The target is a Gp13 family phage protein from an unclassified Pseudomonas, possibly a single domain of it.

Target sequence: MRLHKANYLHLYQAALNLAPSDREEMDRVKPGRCPIQVLTASSNDPTAKAVTDERGNVLAVGGTPGTCIWFVHTTHAEALSARDKLRLFWILRDYLKSLTGHLHVHAYTNIVSLANEKHIKLLNALGATWGGYKRAYDDTRFRQFYF

Starting antibody Fv, with heavy (H:) and light (L:) chains numbered sequentially: VH: EVQLQESGPSLVKPSQTLSLTCSVTGDSITDEAWSWIRKFPGNKLEYMGYIENERNTKYHPSLKSRISITRDTSKNQYYLQLNSVTTEDTATYYCARFPLDYWGQGTSVTVSS VL: DIVLTQSPATLSVTPGDSVSLSCRASQSVSNVVHWYQQKSHESPRLLIKYASTLESGIPSRFSGSGSGTDFTLSINSVETEDFGMYFCQQGYTFSFTFGGGTKLEIK

Predicted complex (target, then binder):
Amino acid sequence: MRLHKANYLHLYQAALNLAPSDREEMDRVKPGRCPIQVLTASSNDPTAKAVTDERGNVLAVGGTPGTCIWFVHTTHAEALSARDKLRLFWILRDYLKSLTGHLHVHAYTNIVSLANEKHIKLLNALGATWGGYKRAYDDTRFRQFYF
Amino acid sequence: EVQLQESGPSLVKPSQTLSLTCSVTGDSITDEAWSWIRKFPGNKLEYMGYIENERNTKYHPSLKSRISITRDTSKNQYYLQLNSVTTEDTATYYCARFPLDYWGQGTSVTVSS
Amino acid sequence: DIVLTQSPATLSVTPGDSVSLSCRASQSVSNVVHWYQQKSHESPRLLIKYASTLESGIPSRFSGSGSGTDFTLSINSVETEDFGMYFCQQGYTFSFTFGGGTKLEIK
């Protein structure tokens, strides 16, 4: 299980196997988008990263363009054993610590839907702090988080 | 700028192995995935497969038993090997970057006795 | 495999005419259809990605539309350098597939 630079193929494969909670979140932000087009738009972003297993399956992709932080998981990540889910968490935590290890308040930010309980739990475990609430097109409420 | 150039034999005998090389400049082959495509007489295009690395290759199902795509990162090259060719494998072969935004010039291969 | 059917097979026009080329998929491919131009003795050139996004450096007289199964490439006021073959390609599902092509030729 390794973290490395994401290329077009990693982003394409993540879109094909996007976790249901992240697929739903994508629609909550803006409905009617093609996941393949949305994720592969980051193929030229130098901050884009992928986590893959030993067989080359994409577990997660994400990036930090400007002050934005984003990441999504795949069904391969959901199928991991509890031990391997912990390994994935440690990779994400260590990577986030490398970005924010110096004391700096609110270096990265994004929003998450209040309905996305798994992602909120993960953000808390990674040490996120929380800001105000935002509304989407359908009154779905989002909350700002910071790292 | 990314540039791709195919090289290899223009004539191969039936039952032999077709071996082609794609030389890449302007990009590291370790940073992307790389494809082979062929165009048959009559303008039919076929996507043959791609390689990202030695553990991540994908091949057209009709070719899976006889195709191999490999790479040499030290030479910044990747390769097509197609075993047991017949006259139906006569085509122009292209290398291209996934997702087919940069193409080589193409190399014409005839399979004939 | 997803079959892409292009029509017409040949389109004869005079420079300055506006034309539309059709590509139909045997099942939905969302908007993941790309268009290529291939002139004689040249390699394919990407024109349009994701049905409607113009590739950098491609003239604005080219445009694309469609989603699901029906896709159209349009050329507003054809120029002499536009004559050649045009292919659609679906990138939605492996094995990726190409249409049979439309030849754009001078009348």
């Amino acid at each position: 299980m390794r973290l490395h630079k994401a290329n077009y193929l990693h982003l394409y494969q993540a879109a094909l196997n996007l976790a249901p909670s992240d697929r739903e979140e994508m629609d909550r932000v803006k409905p009617g988008r093609c996941p393949i087009q949305v994720l592969t738009a980051s193929s030229n972003d130098p901050t884009a990263k992928a986590v893959t297993d030993e067989r080359g399956n994409v577990l997660a992709v994400g990036g930090t363009p400007g002050t934005c932080i984003w990441f999504v998981h795949t069904t391969h990540a959901e199928a991991l054993s509890a031990r391997d889910k912990l390994r994935l968490f440690w990779i994400l935590r260590d990577y986030l610590k490398s970005l924010t290890g110096h004391l700096h308040v609110h270096a990265y930010t994004n929003i998450v839907s209040l309905a996305n309980e798994k992602h909120i739990k993960l953000l808390n475990a990674l040490g996120a702090t929380w800001g105000g609430y935002k509304r989407a097109y359908d009154d779905t409420r989002f909350r700002q988080f910071y790292f | 700028e990314v540039q791709l150039q195919e090289s290899g034999p223009s004539l191969v005998k039936p039952s032999q192995t077709l071996s082609l090389t794609c030389s890449v400049t302007g990009d590291s082959i370790t940073d992307e995935a790389w494809s082979w495509i062929r165009k048959f007489p009559g303008n039919k295009l076929e996507y043959m497969g791609y390689i990202e690395n030695e553990r991540n290759t994908k091949y057209h199902p009709s070719l899976k038993s006889r195709i191999s795509i490999t790479r040499d990162t030290s030479k910044n090259q990747y390769y097509l090997q197609l075993n047991s060719v017949t006259t139906e494998d006569t085509a122009t072969y292209y290398c291209a970057r996934f997702p087919l935004d940069y193409w080589g010039q193409g190399t014409s291969v005839t399979v004939s006795s | 495999d997803i079959v892409l059917t292009q029509s017409p097979a040949t389109l004869s026009v005079t420079p300055g005419d506006s034309v539309s080329l059709s590509c139909r998929a045997s099942q939905s491919v969302s908007n993941v259809v790309h268009w290529y131009q291939q002139k004689s003795h040249e390699s394919p050139r990407l024109l349009i990605k994701y049905a409607s996004t113009l590739e950098s450096g491609i003239p604005s007289r080219f445009s694309g539309s469609g989603s699901g199964t029906d896709f159209t490439l349009s050329i507003n006021s054809v120029e002499t350098e536009d004559f050649g073959m045009y292919f659609c390609q679906q990138g939605y599902t492996f094995s990726f597939t190409f249409g049979g092509g439309t030849k754009l030729e001078i009348k």

All structures and binding outcomes here come from a prediction model, not from measurement.

Round 1 tests L:p.Val32Tyr in CDR-L1, which is predicted to impair binding severely. L:Val32 rests against the target's Ile36, and with tyrosine the model cannot place the antibody reliably. The ring may be too large for this spot. The starting design remains the running best.

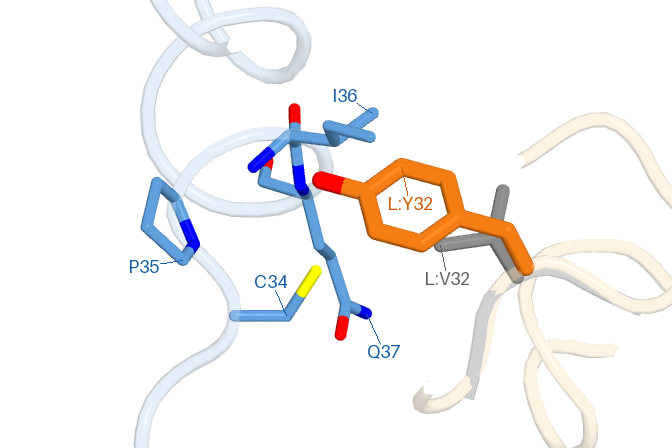
L:p.Val32Tyr overlaid on the earlier pose near Ile36 and Gln37, with the old side chain gray, the new one orange and target residues blue. Only one of the repeated predictions is pictured each time, with dashes for its possible hydrogen bonds; the text counts only contacts that most of the models share.

Round 2 combines H:p.Glu32Met in CDR-H1 with L:p.Gly91Arg in CDR-L3, and the pair is far less likely to bind, by the model. H:Glu32 only grazes target Asn7 and Tyr8, as L:Gly91 does Tyr12. The variant has no dependable pose, and either mutation could be responsible. Both are dropped.

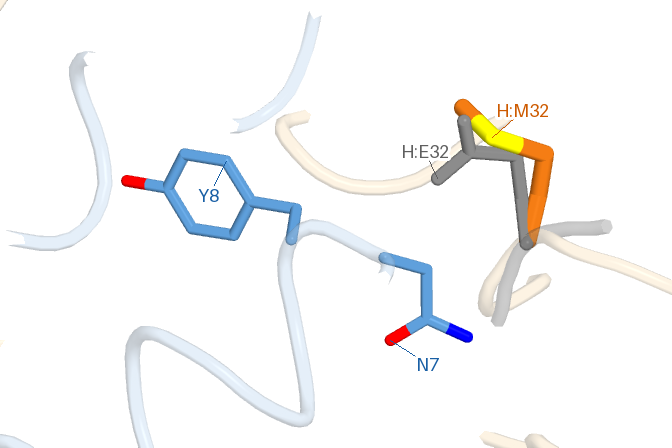
H:p.Glu32Met overlaid on the earlier pose beside target Asn7 and Tyr8.

In round 3, H:p.Glu32Leu alone is predicted to impair binding greatly and is discarded. No reliable complex emerges. The glutamate's marginal contacts do not explain this, though a hydrophobic replacement may disturb its loop.

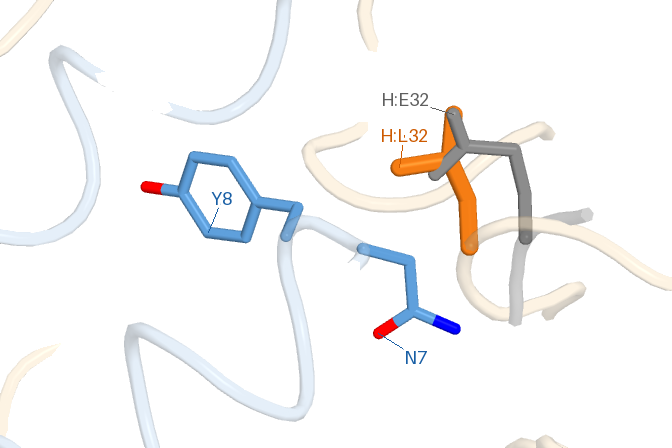
H:p.Glu32Leu overlaid on the earlier pose next to target Asn7 and Tyr8.

Round 4 pairs H:p.Glu52Tyr in CDR-H2 with L:p.Ser30Glu in CDR-L1, giving a design more likely to bind, by the model. H:Tyr52 keeps the glutamate's packing on target Leu9 and His10 and its hydrogen bond to His10, but not the bond to Asn7. L:Glu30 lies against Cys34, which serine hardly reached. Elsewhere, H:Arg55 loses a bond to the target's Glu54 backbone, and L:Tyr50 leaves Ile36. Added surface contact may account for the gain, though neither mutation can be credited alone. This becomes the running best.

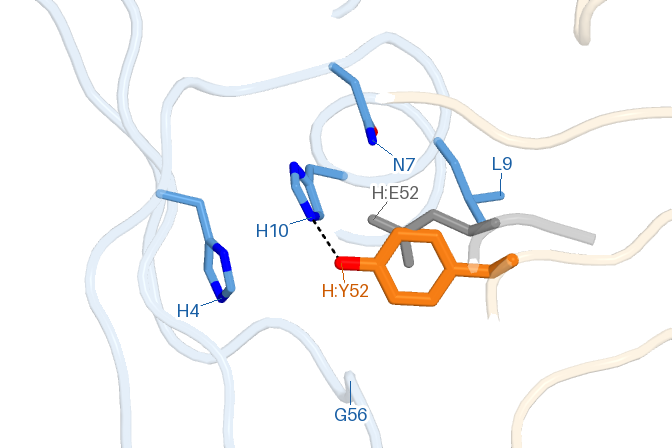
H:p.Glu52Tyr with target Asn7, Leu9 and His10.

Round 5 brings H:p.Phe98Tyr in CDR-H3 and L:p.Tyr92Leu in CDR-L3, together predicted to impair binding sharply. In the running best, H:Phe98 sits on target Tyr8 and Leu9, while L:Tyr92 touches Ile36 and bonds to Tyr12 through its backbone. The variant cannot be positioned with confidence. A hydroxyl may fit poorly in the first site, but the two effects cannot be separated, and neither mutation is kept.

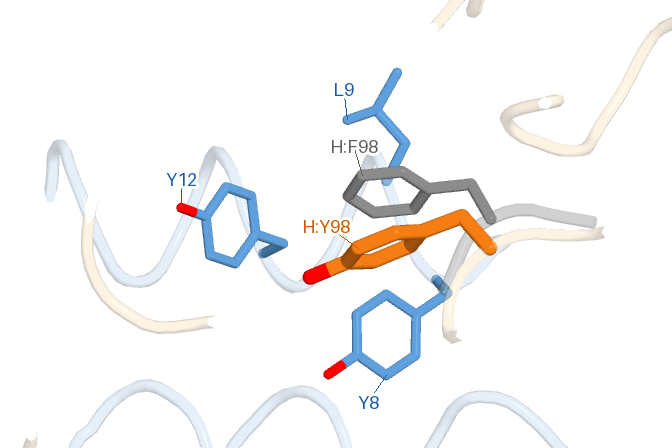
H:p.Phe98Tyr overlaid on the earlier pose among target Tyr8, Leu9 and Tyr12.

Round 6, with H:p.Tyr50Asn in CDR-H2 and L:p.Tyr92Phe, leaves predicted binding about the same. Asparagine gives up the tyrosine's contact with target Leu9, L:Phe92 only skims Tyr12, Leu16 and Ile36, and H:Tyr52 loses its bond to His10. In possible compensation, L:Gly91 takes over the backbone bond to Tyr12 and L:Tyr50 regains Ile36. The running best stands.

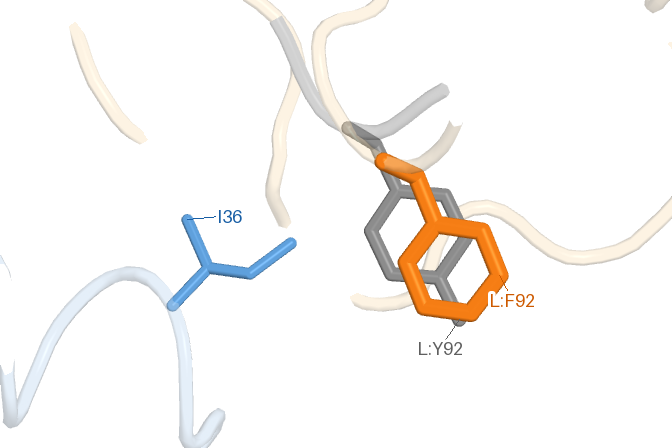
L:p.Tyr92Phe beside target Ile36.

With H:p.Tyr52Leu in round 7, the antibody is much less likely to bind, by the model. Tyrosine covers target Leu9 and His10 and hydrogen-bonds to the latter, whereas leucine yields no trustworthy pose. Hydrophobicity alone appears insufficient here, so tyrosine stays.

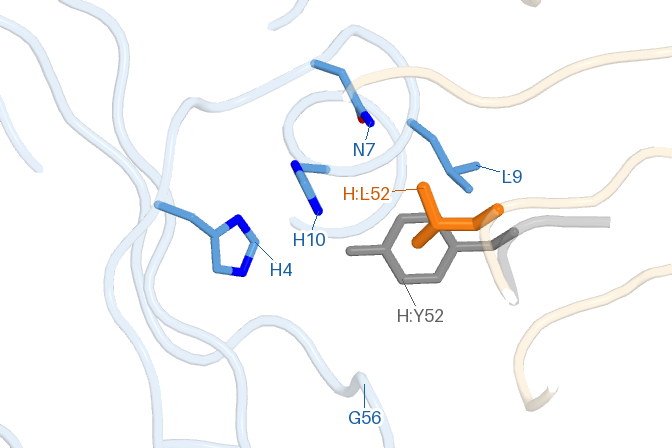
H:p.Tyr52Leu near target Leu9 and His10.

Round 8 introduces H:p.Pro99Phe in CDR-H3, with no clear change in predicted binding. Both residues lean on target Tyr8, so the larger ring seems to add little. L:Tyr92 cedes its Tyr12 bond to L:Gly91 and its Ile36 contact to L:Tyr50. Proline is retained.

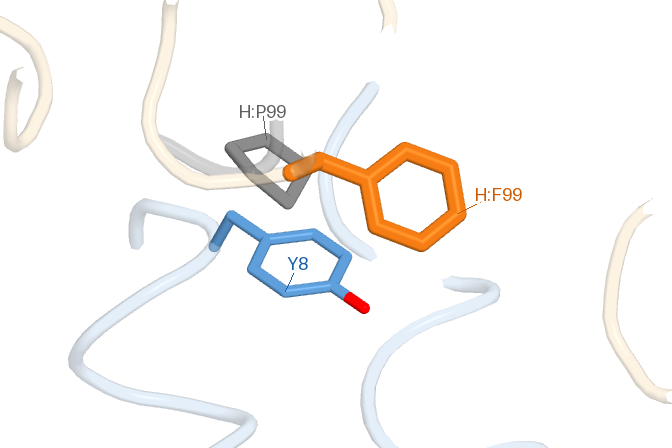
H:p.Pro99Phe against target Tyr8.

H:p.Tyr50Met, in round 9, is predicted to impair binding and is set aside. Methionine still meets target Leu9, but H:Tyr52 loses its bond to His10. The same loss comes at no net cost in round 6, so the contacts do not settle the cause.

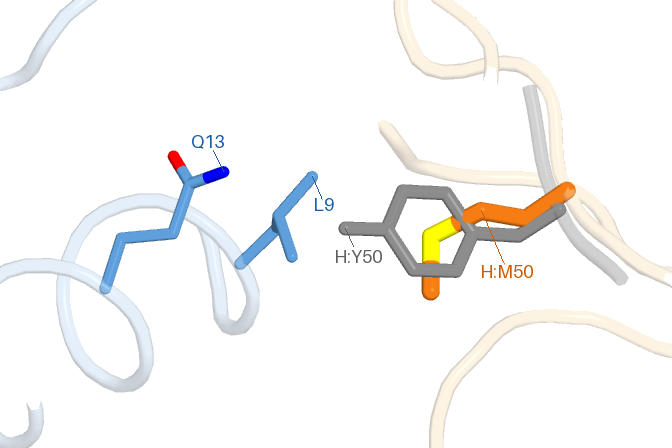
H:p.Tyr50Met with target Leu9 and Gln13.

Round 10 joins H:p.Tyr52Thr to L:p.Asn31Leu in CDR-L1, and the result is less likely to bind, by the model. The short threonine keeps target Leu9 but loses His10, which bonds to H:Asn53 and H:Glu54 instead. Leucine trades the asparagine's hydrogen bond to Gln37 for packing on Cys34. Either loss could matter, and both mutations are dropped.

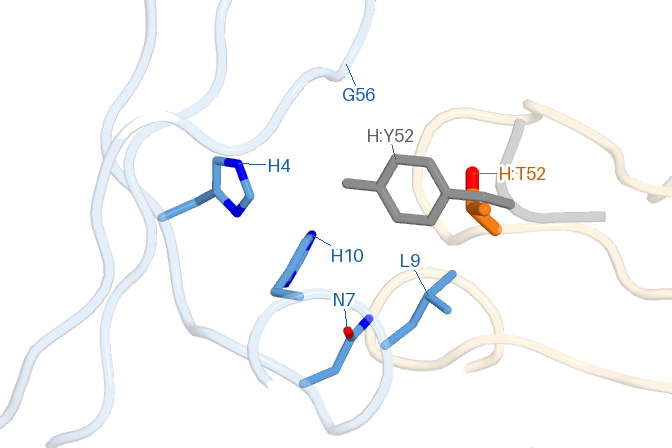
H:p.Tyr52Thr beside target Leu9 and His10.

In round 11, L:p.Phe96Gln in CDR-L3 makes little difference to predicted binding. The ring's contact with target Tyr12 disappears, and L:Tyr92 lets go of Tyr12 and Ile36. New backbone bonds from L:Gly91 and L:Thr93 to Tyr12, plus L:Tyr50 returning to Ile36, may offset this. The running best is unchanged.

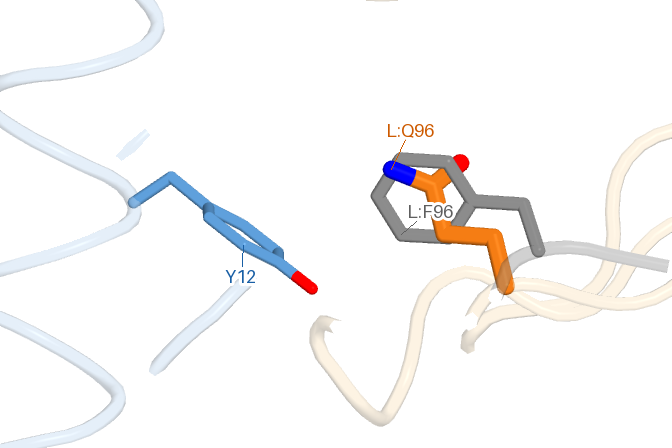
L:p.Phe96Gln next to target Tyr12.

Round 12 applies H:p.Glu32Gly and H:p.Phe98Thr, which are predicted to impair binding heavily. The model finds no convincing placement. Threonine probably cannot cover target Tyr8 and Leu9 as phenylalanine does, but round 3 shows that H:Glu32, despite its faint contacts, is sensitive too. Neither is carried forward.

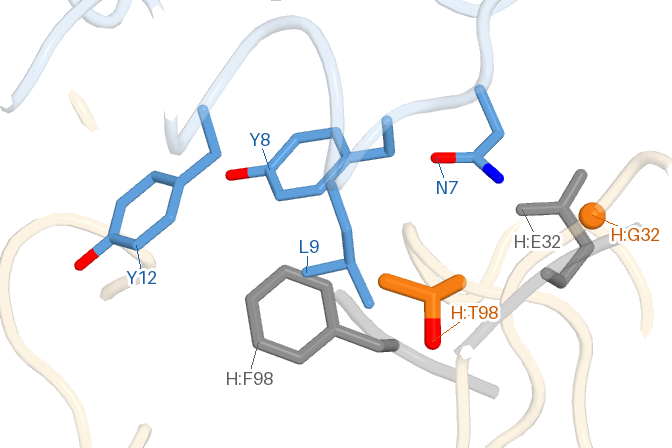
H:p.Phe98Thr and H:p.Glu32Gly with target Asn7, Tyr8, Leu9 and Tyr12.

Round 13 tests L:p.Tyr50Phe in CDR-L2, which is predicted to improve binding. Removing the hydroxyl ends the hydrogen bonds to target Tyr8 and Thr40, while the ring keeps Gln37 and now rests on Ile36 too. Nonpolar packing on this helix seems worth more than those bonds. The variant becomes the running best.

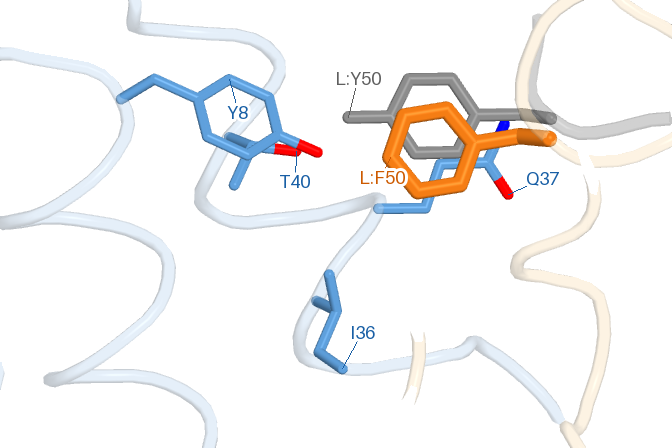
L:p.Tyr50Phe among target Tyr8, Ile36, Gln37 and Thr40.

Round 14 follows with L:p.Phe50Gln, far less likely to bind by the model. Glutamine holds target Gln37 and restores a bond to Thr40 but loses Ile36. New contacts from H:Arg55 and H:Asn56 to target Arg55, and from L:Asn31 to Gln37, do not make up for it. All three residues tried here fit a preference for an aromatic ring, and phenylalanine stays.

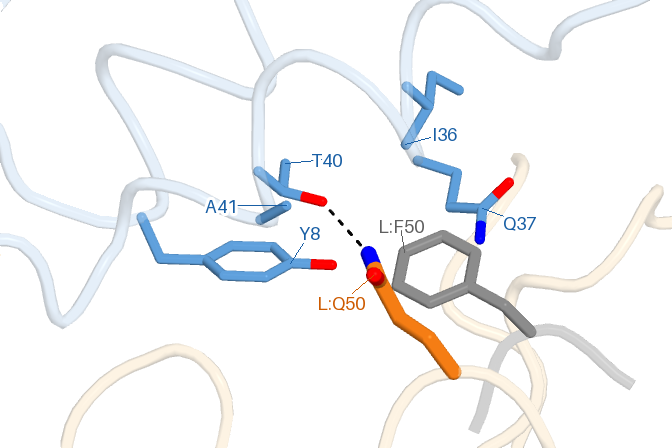
L:p.Phe50Gln near target Ile36, Gln37 and Thr40.

In round 15, L:p.Phe94Leu in CDR-L3 makes the design more likely to bind, by the model. Phenylalanine merely brushes target Tyr12, whereas leucine nestles against Tyr12 and Leu16 and bonds to Tyr12 through its backbone. L:Gly91 also bonds to Tyr12, H:Phe98 packs against it, and H:Tyr50 gains a bond to Gln13. L:Tyr92 loses its Tyr12 and Ile36 contacts, and H:Tyr52 its His10 bond. The smaller side chain may let the loop seat closer to the helix. This is the new running best.

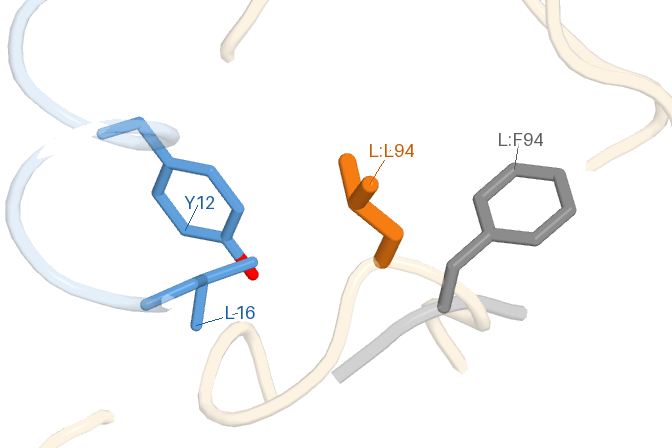
L:p.Phe94Leu with target Tyr12 and Leu16.

Round 16 tries L:p.Leu94Tyr, which is predicted to impair binding. Like phenylalanine, tyrosine scarcely reaches target Tyr12 and misses Leu16. The backbone bonds to Tyr12 from L:Gly91, L:Leu94 and L:Thr93 give way to one from L:Tyr92, and H:Tyr50 releases Gln13. An aromatic ring again looks too bulky, so leucine is kept.

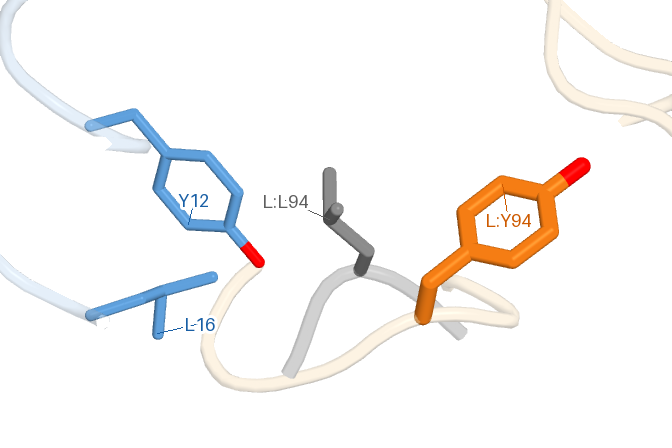
L:p.Leu94Tyr beside target Tyr12 and Leu16.

Round 17 reverses a charge in CDR-H2 with H:p.Arg55Glu, and predicted binding is essentially unchanged. The arginine's bond to the target's Glu54 backbone is replaced by a glancing contact with target Arg55, suggesting that this loop contact contributes little. The running best stands.

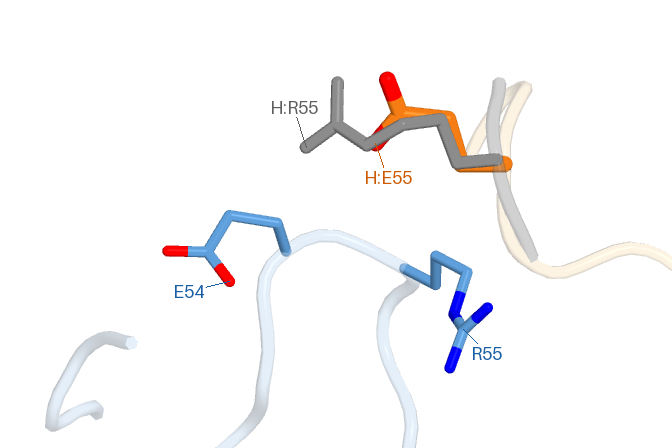
H:p.Arg55Glu near target Glu54 and Arg55.

The best design overall is that of round 15, carrying H:p.Glu52Tyr, L:p.Ser30Glu, L:p.Tyr50Phe and L:p.Phe94Leu. By the model, it has a confident interface and is far more likely to bind than the starting antibody.

Final sequence: VH: EVQLQESGPSLVKPSQTLSLTCSVTGDSITDEAWSWIRKFPGNKLEYMGYIYNERNTKYHPSLKSRISITRDTSKNQYYLQLNSVTTEDTATYYCARFPLDYWGQGTSVTVSS VL: DIVLTQSPATLSVTPGDSVSLSCRASQSVENVVHWYQQKSHESPRLLIKFASTLESGIPSRFSGSGSGTDFTLSINSVETEDFGMYFCQQGYTLSFTFGGGTKLEIK

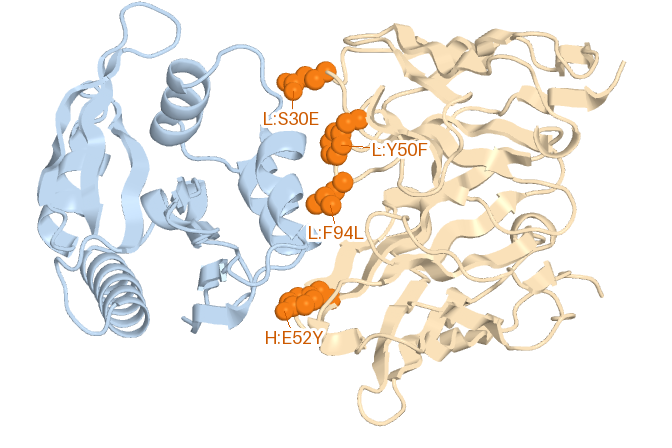
The whole final complex, with the target pale blue, the binder pale orange and the side chains that differ from the start as orange spheres.

On this target, the predictions favor close packing on two helical patches. On the first, from Tyr8 to Leu16, they favor H:Phe98 over Tyr8, Leu9 and Tyr12, tyrosines at H:50 and H:52 around Leu9, and a compact leucine at L:94 against Tyr12 and Leu16, with the CDR-L3 backbone hydrogen-bonding to Tyr12. On the second, around Ile36 and Gln37, they favor a nonpolar ring at L:50 and the small L:Val32, with L:Asn31 bonding to Gln37 alongside. H:55, H:99 and L:96 each tolerate the substitution tried.

The predictions argue against tyrosine at L:32, aromatic rings at L:94, glutamine at L:50, leucine at H:52 and methionine at H:50. H:Glu32 and H:Phe98 are best left alone, although the latter is only ever changed alongside another residue. Side-chain hydrogen bonds appear to be a poor trade when they cost nonpolar packing on Ile36.